Mutating an antibody Fv against a HicA toxin

The target is a bacterial addiction module toxin of the HicA family: MKFRQVIEILNEYNITFLRNGKGSHKIYEGTHSGRTWMVVLSYDQLGDDAPKGTLDSIKRQSGIPKRRFRQ

The starting Fv, with its heavy chain (HC) and light chain (LC) each numbered sequentially: VH: QVQLVESGPEMRKPGESLKISCKTSGYSFSSSQIAWVRQLPGKGLQWMGIISPKGINRRYHPSVQGHVTMSTDSSLTTAYLQWSSLKASDTGIYYCARGDVLSQPRPWFDSWGQGTLVTVSS VL: DIQLTQSPDSLAVSLGERATINCKSSQSLSLKDSDDNALAWYQHKSGQPPKLLFFWATKRYSGVSDRFSGSGSGTDFTLTIDNLQAEDVALYYCQHKSSQLINFGQGTKLEIK

Modelled complex:
Amino acid sequence: MKFRQVIEILNEYNITFLRNGKGSHKIYEGTHSGRTWMVVLSYDQLGDDAPKGTLDSIKRQSGIPKRRFRQ
Amino acid sequence: QVQLVESGPEMRKPGESLKISCKTSGYSFSSSQIAWVRQLPGKGLQWMGIISPKGINRRYHPSVQGHVTMSTDSSLTTAYLQWSSLKASDTGIYYCARGDVLSQPRPWFDSWGQGTLVTVSS
Amino acid sequence: DIQLTQSPDSLAVSLGERATINCKSSQSLSLKDSDDNALAWYQHKSGQPPKLLFFWATKRYSGVSDRFSGSGSGTDFTLTIDNLQAEDVALYYCQHKSSQLINFGQGTKLEIK
């Protein structure tokens, strides 16, 4: 799954880019399901593949149902 | 070229239903959010709501919550705004606008439709 | 619930001079650990859709004249138009965006004196 696709899934749940963090970190934030979520992404290009461990962390940070990342 | 093309002017009576559309082109529909903004006679711009591309997240301004419904059709790259029962006070111009989510720094509402005039009178 | 108050409600400025429009928020719009503030400026001419001028308070949108500038932080923000031209006659709006709500200021009408 490409980081572009990850960002589009986050957007569907109102989680969008907020600011840069330390190093190459990009801070995404948004509110859904009555809570505010923060997701930290680190990628060079939108076309890069997100590693499985990175996807697992994004699933936890985002509060998005895991099945959304399979489609 | 990013384009948002709204449906044409509408005339209705109070109590009637209406659905207006915002057809998008020139960008990936899934990489944005679509907002609806209105201008009532003699008033400024008022944000009505914003919807995600698949319609999973919908946020309404409290003043229109329960009065309007937003929806999308991703296969048609189109957003919709609809009323089940119009009021005379709904008379105004209705704009759709997109916010790109891929750009950094993220622009807000950087592209707008031409506006849909809705007239509700007896 | 963040309220935006613009001042003045209307102003008239001579061609070639400077117009200044202020926007005050009821709460700070500063982002944590960032110089960015969650505020945008729009121009709305009669018969046209609104146009984005500035986002994150100070970042000029593509195609916007460098006669326009956006400044301020926290609760106080300013849109400045130097060397005013007839084409600048419009309503001007500030806008705040959060993850829950989006609000516009009441607007400022700019006319040629």
């Amino acid at each position: 799954m490409k980081f572009r696709q990850v960002i589009e899934i986050l957007n569907e749940y109102n989680i969008t880019f907020l600011r840069n963090g330390k190093g190459s970190h990009k801070i995404y934030e948004g509110t859904h399901s009555g809570r505010t979520w923060m997701v930290v992404l680190s990628y060079d290009q939108l076309g890069d593949d997100a590693p499985k461990g990175t996807l697992d962390s994004i699933k936890r940070q985002s509060g998005i149902p895991k099945r959304r990342f399979r489609q | 070229q990013v384009q948002l093309v709204e449906s044409g002017p509408e005339m209705r009576k109070p109590g009637e239903s209406l659905k207006i559309s915002c057809k998008t082109s020139g960008y990936s529909f899934s990489s944005s959010q679509i907002a609806w903004v209105r201008q009532l006679p003699g008033k400024g711009l008022q944000w009505m709501g914003i919807i995600s591309p698949k319609g999973i997240n919908r946020r309404y301004h409290p003043s229109v919550q329960g009065h309007v419904t937003m929806s999308t059709d991703s296969s048609l790259t189109t957003a919709y705004l609809q009323w089940s029962s119009l009021k005379a006070s709904d008379t105004g111009i209705y704009y759709c606008a997109r916010g790109d989510v891929l750009s950094q720094p993220r622009p807000w509402f950087d592209s707008w439709g031409q506006g849909t005039l809705v007239t509700v009178s007896s | 619930d963040i309220q935006l108050t613009q001042s003045p409600d209307s102003l008239a400025v001579s061609l070639g001079e400077r117009a200044t429009i202020n926007c005050k928020s009821s709460q700070s719009l500063s982002l944590k650990d960032s110089d960015d503030n969650a505020l945008a400026w729009y121009q709305h001419k009669s018969g046209q859709p609104p146009k984005l001028l500035f986002f994150w308070a100070t970042k000029r949108y593509s195609g916007v004249s460098d006669r326009f500038s956006g400044s301020g932080s926290g609760t106080d923000f300013t849109l400045t138009i130097d060397n005013l031209q007839a084409e600048d006659v419009a309503l001007y709006y500030c806008q705040h965006k959060s993850s829950q709500l989006i609000n516009f200021g009441q607007g400022t009408k700019l006319e040629i004196k």

All structures and binding effects here come from computation, and none has been measured.

Problem: Does the HC S28→P/N57→D/L102→A mutant gain or lose affinity compared with the starting design?

Solution: It is predicted to lose affinity. HC A102 gives up the leucine's hydrophobic contact with target I7, instead meeting N11 and forming a backbone hydrogen bond with F17. HC P28 loses a faint touch on target E8, while HC D57 stays against target N14. HC G55 and I56 also lose backbone hydrogen bonds to target E12. The starting design remains the current lead.

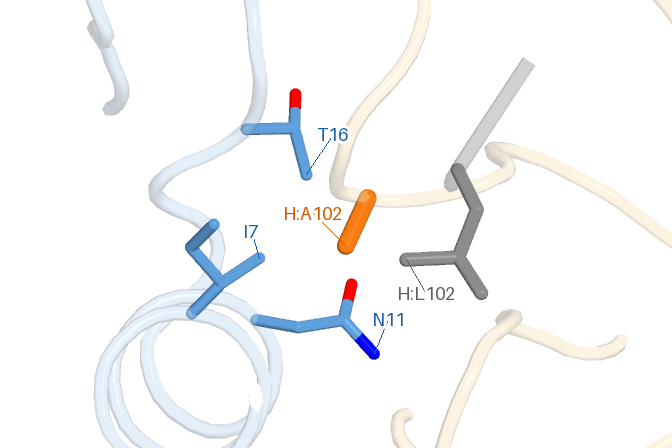
HC L102→A near target I7, N11 and T16, with the old binder laid onto the new pose; old side chains are gray, new ones orange and target residues blue. Dashes in these pictures mark polar contacts in a single prediction; the discussion ignores those that don't recur across predictions.

Problem: Does HC S28→R/N57→V leave binding unchanged?

Solution: No, predicted binding goes up. HC S28 only grazes target E8, whereas arginine reaches it with a salt bridge. HC V57 keeps the contact with target N14 and adds Y13 and H32, whose rings suit a nonpolar neighbor. Either mutation could account for the gain, and both enter the current lead.

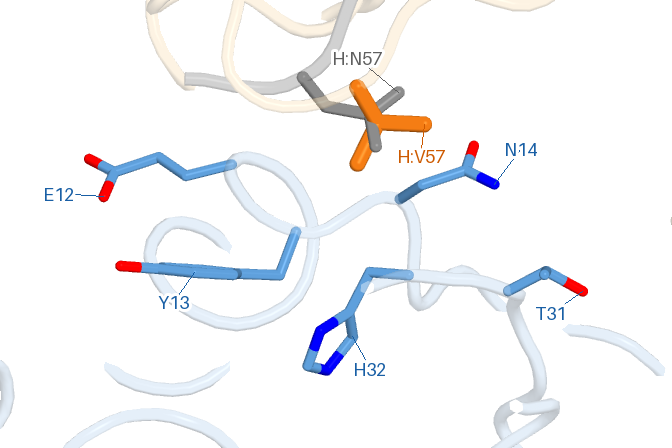
HC N57→V with target E12, Y13, N14, T31 and H32.

Problem: What is the likely effect of HC S30→T/P53→S with LC K32→R?

Solution: Likely a loss in binding. HC T30 retains the backbone hydrogen bond to target N11 but loses serine's hydrogen bond and packing with E8. HC S53 only brushes target N11 and E12, where proline rests firmly. LC R32 meets target R19 just as lysine does, so the HC mutations are the likelier cause.

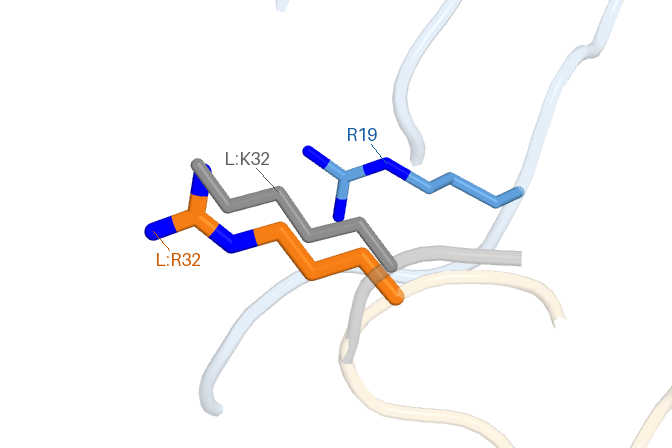
LC K32→R beside target R19.

Problem: Could you say whether the binder attaches better after HC I56→L?

Solution: No, it is expected to attach about as before. Both side chains lie against target E12 and Y13, suggesting that their different branching matters little here. The current lead keeps isoleucine.

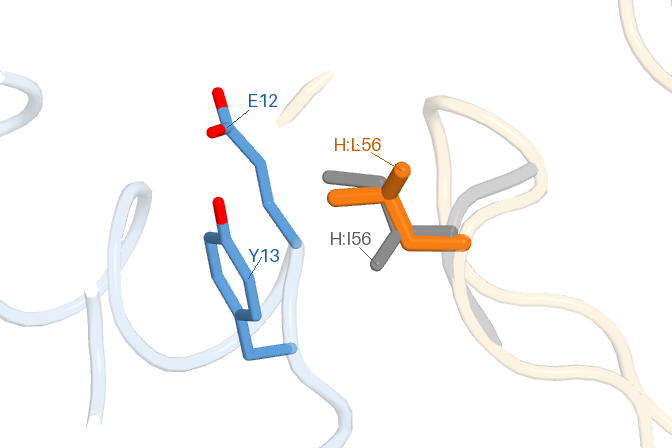
HC I56→L against target E12 and Y13.

Problem: Is HC W108→F with LC T58→S/K97→R better, worse or a tie?

Solution: Better, by prediction. Neither HC 108 nor LC 58 has a steady target contact before or after, and LC R97 gains only a glancing touch on target T16. The contacts do not explain the gain. All three mutations are carried forward.

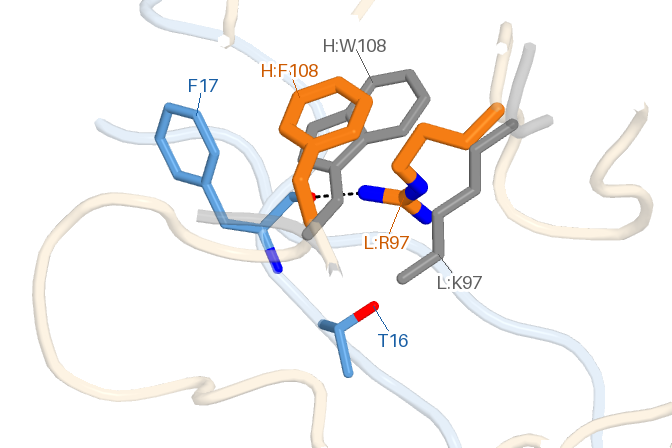
LC K97→R and HC W108→F, with target T16 and F17.

Problem: Is the mutant with HC L102→E and LC D33→A a stronger binder?

Solution: No, it is modelled as a much weaker one. HC E102 forms a salt bridge with target R4 and touches L46, but leaves I7 and brings negative charge close to E8. LC A33 cannot keep the aspartate's salt bridge with target R19. Both mutations plausibly contribute, and the current lead stands.

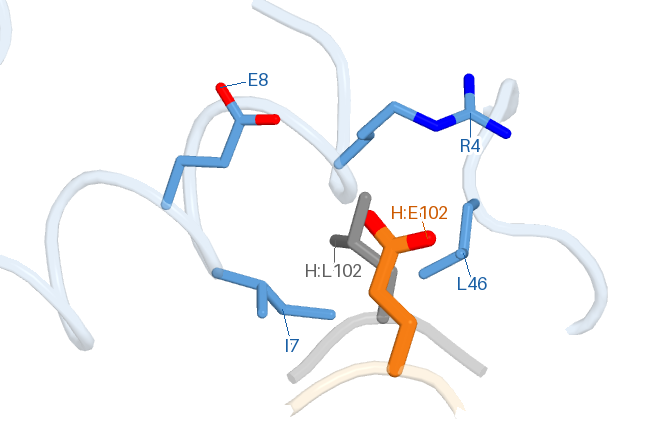
HC L102→E among target R4, I7, E8 and L46.

Problem: Does HC S52→T gain or lose affinity compared with the current lead?

Solution: It gains predicted affinity. Threonine preserves serine's packing with target E12 and its hydrogen bond to that residue's backbone, while also reaching N14. The extra methyl group probably improves the fit without sacrificing the hydroxyl. Elsewhere, HC Q33 gains a hydrogen bond to target N11, and HC Q104 settles against target F17 and K26. This mutant becomes the current lead.

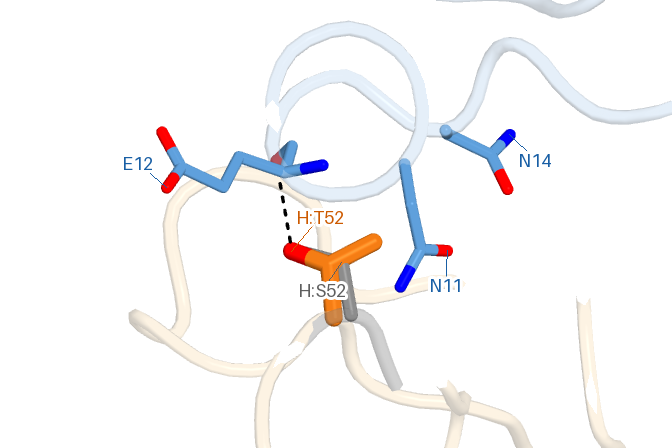
HC S52→T with target N11, E12 and N14.

Problem: Does LC Q100→E leave binding unchanged?

Solution: Yes, the computed binding is essentially unchanged. Glutamine skims target T31 and T36, and glutamate skims only T31. The new charge seems too peripheral to matter and is not kept.

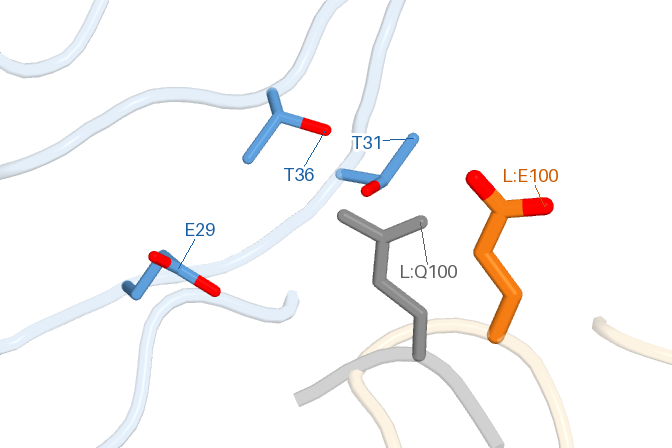
LC Q100→E near target E29, T31 and T36.

Problem: What is the likely effect of HC S31→Y/T52→L with LC S99→T?

Solution: Likely a large loss in binding. HC L52 still touches target N14 but has no hydroxyl and loses the hold on E12. HC Y31 makes firmer contact with target E8, and LC T99 gains hydrogen bonds to target N14 and T31, yet these do not compensate. Position 52 is a reasonable suspect, though it is not changed alone.

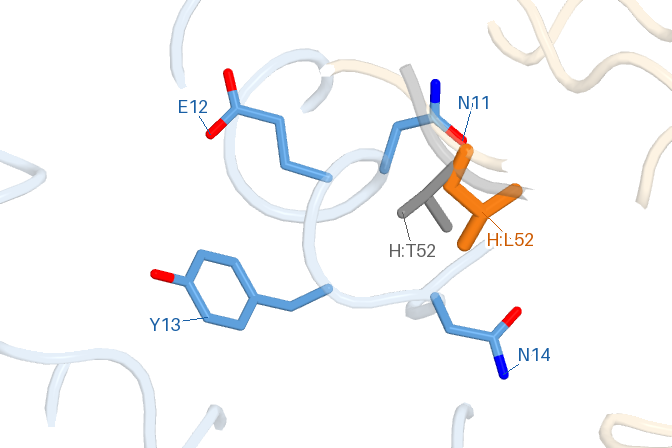
HC T52→L with target N11, E12, Y13 and N14.

Problem: Does the binder attach better after HC I56→R?

Solution: No, predicted attachment is about as before. Arginine keeps the packing against target E12 and Y13, adding a salt bridge to the former and a hydrogen bond to the latter. It also approaches the positive target R68, which may cancel the benefit. Isoleucine stays.

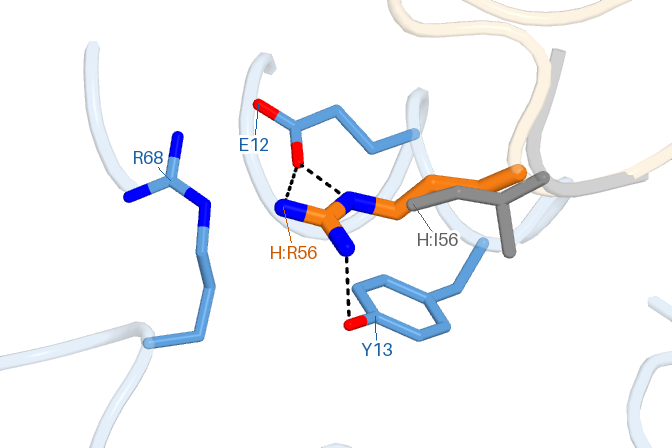
HC I56→R with target E12, Y13 and R68.

Problem: Which tag fits HC S32→F/I56→L/R106→Q: better, worse or tie?

Solution: Worse, by a wide predicted margin. HC Q106 loses arginine's hydrogen bond and packing with target T16 and merely grazes F17. HC F32 keeps the backbone hydrogen bond to target N11, and HC L56 still meets target E12 and Y13. Since HC I56→L is neutral alone, the other mutations probably bear the cost.

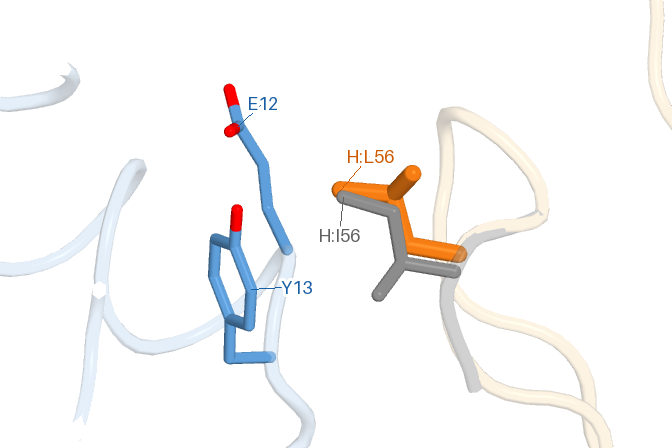
HC I56→L beside target E12 and Y13.

Problem: Does HC L102→I with LC R97→Y make a stronger binder?

Solution: No, the predicted binding is far weaker. HC I102 holds target I7 but loses R4, and LC Y97 loses the faint touch on target T16. HC K54 also drops its salt bridge with target E12. Leucine's shape may matter at HC 102, but these modest changes do not fully explain so large a loss.

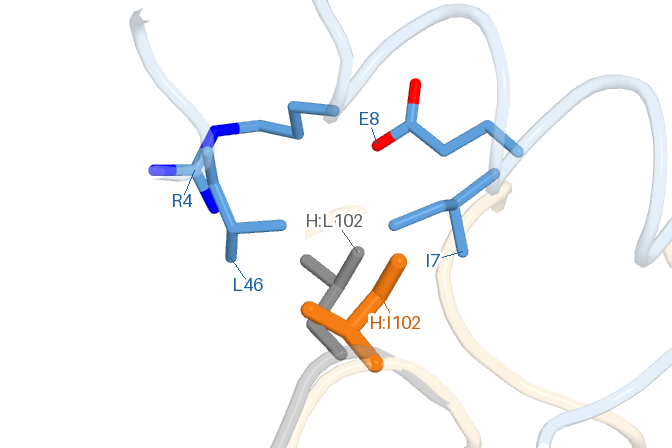
HC L102→I among target R4, I7, E8 and L46.

Problem: Does HC S30→P/Q33→N with LC K32→D gain or lose affinity?

Solution: It is predicted to lose a great deal. HC P30 still touches target E8 but loses the hydrogen bonds to E8 and N11. The shorter HC N33 bonds to target N11 but no longer to N14. LC D32, despite its complementary charge, loses the backbone hydrogen bond and close packing with target R19. Together the mutations appear to thin out the polar network.

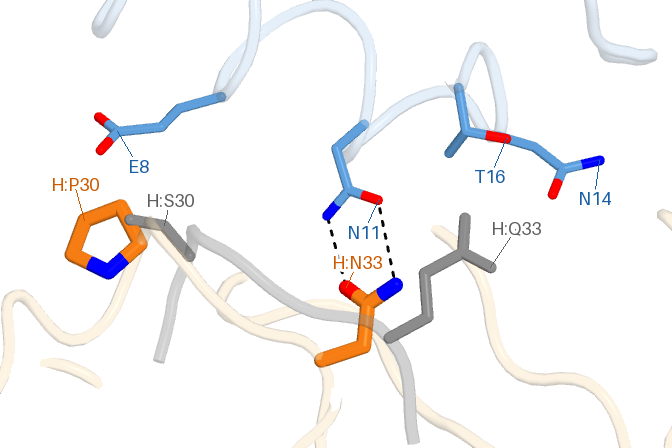
HC S30→P/Q33→N with target E8, N11, N14 and T16.

Problem: Does HC R28→D/S31→T with LC D33→T leave binding unchanged?

Solution: No, modelled binding goes down. At HC 28, a salt bridge with target E8 gives way to neighboring negative charges. That repulsion probably outweighs the closer contact of HC T31 with target E8 and the new hydrogen bond from LC T33 to target R19.

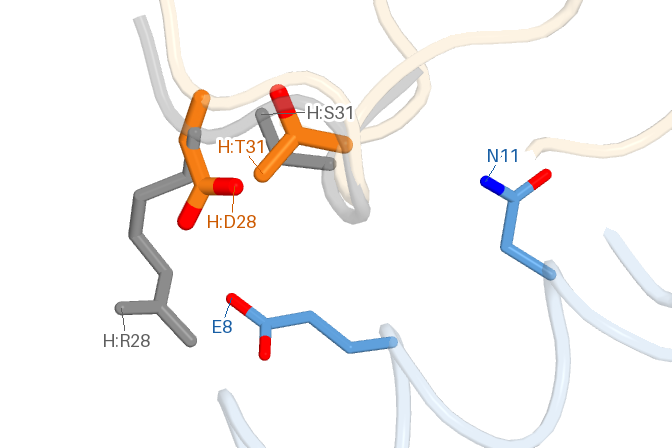
HC S31→T/R28→D near target E8 and N11.

Problem: What is the likely effect of HC S30→R with LC R97→T/S99→L?

Solution: Likely no real change. HC R30 keeps the packing with target E8 and the backbone hydrogen bond to N11, but loses the hydrogen bond to E8 and nears the like-charged R68. LC T97 drifts clear of target T16, while LC L99 rests against target E29. Gains and losses may balance, and none of these mutations is kept.

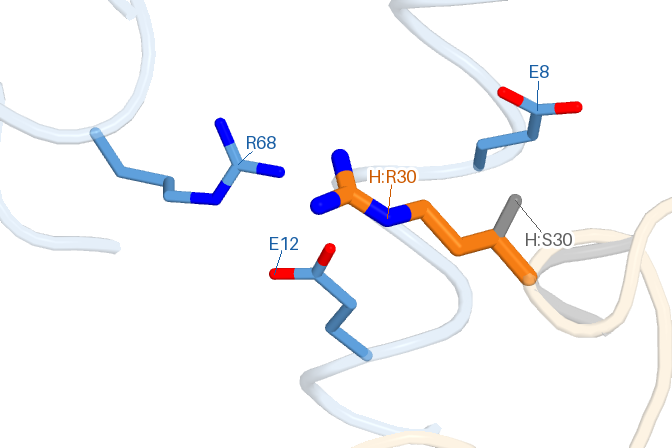
HC S30→R with target E8, E12 and R68.

Problem: Could you say whether HC P53→A/V101→M improves attachment?

Solution: No, the binder is expected to attach much less well. HC A53 loses proline's contact with target N11. HC M101 still lies against target N11 and T16, but HC S32 loses its backbone hydrogen bond to that same N11. A longer side chain at 101, a more flexible loop at 53, or both may unsettle this region.

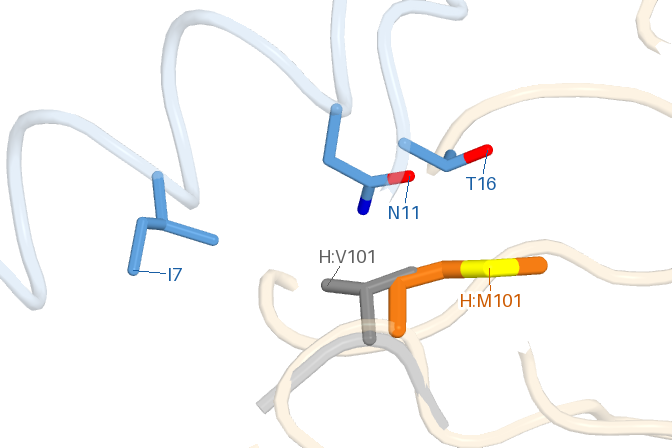
HC V101→M near target I7, N11 and T16.

Problem: Is HC S32→V/R59→Y/V101→T better, worse or a tie?

Solution: Far worse, as computed. HC V32 loses the backbone hydrogen bond to target N11, HC Y59 loses a light touch on target N14, and HC T101 loses the packing against target N11 and T16. Threonine is about valine's size, so its polarity may be unwelcome, although the mutations cannot be separated.

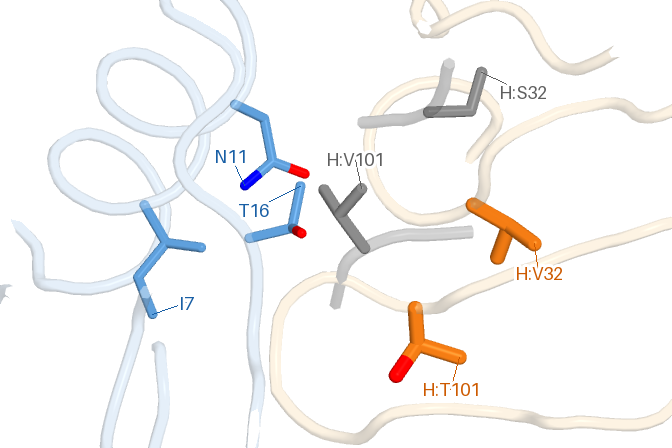
HC V101→T/S32→V near target I7, N11 and T16.

The best design, predicted to bind far better than the start and with a confidently modelled interface, carries HC S28→R/S52→T/N57→V/W108→F and LC T58→S/K97→R: VH: QVQLVESGPEMRKPGESLKISCKTSGYRFSSSQIAWVRQLPGKGLQWMGIITPKGIVRRYHPSVQGHVTMSTDSSLTTAYLQWSSLKASDTGIYYCARGDVLSQPRPFFDSWGQGTLVTVSS VL: DIQLTQSPDSLAVSLGERATINCKSSQSLSLKDSDDNALAWYQHKSGQPPKLLFFWASKRYSGVSDRFSGSGSGTDFTLTIDNLQAEDVALYYCQHRSSQLINFGQGTKLEIK

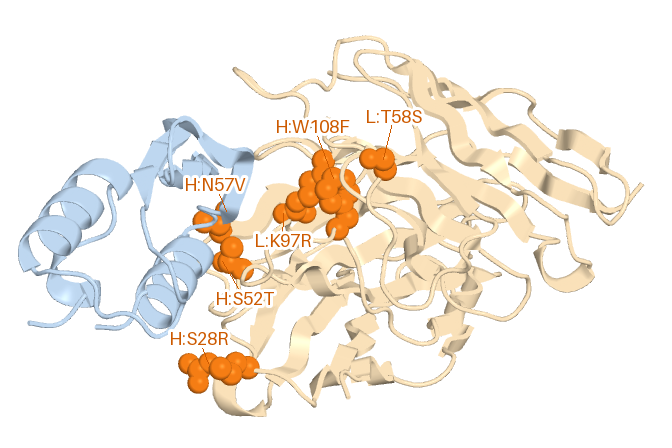
The final complex, with the target pale blue, the binder pale orange and side chains that differ from the start as orange spheres.

The predictions favor a binder that closely follows the target helix from R4 to Y13 and the residues just beyond it. Target E8 suits a positive residue at HC 28. Target N11, E12 and N14 suit hydrogen bonds from HC S30, S32, Q33 and T52, with HC P53 and K54 alongside. The small, hydroxyl-bearing T52 is the only improvement shown in isolation. Nonpolar side chains fit at HC V57 against target Y13 and H32, at HC V101 against target N11 and T16, and at HC L102 against target R4 and I7. HC R106 holds target T16, HC Q104 holds target F17 and K26, and LC L31 and K32 hold target R19. HC 56 and LC 100 tolerate the substitutions tried.

The predictions argue against acidic residues near target E8, leucine at HC 52, and replacing HC S32, P53, V101, L102 or R106, though these warnings all come from combined mutations. A new salt bridge is not enough in itself when it brings a like charge close by or displaces useful packing.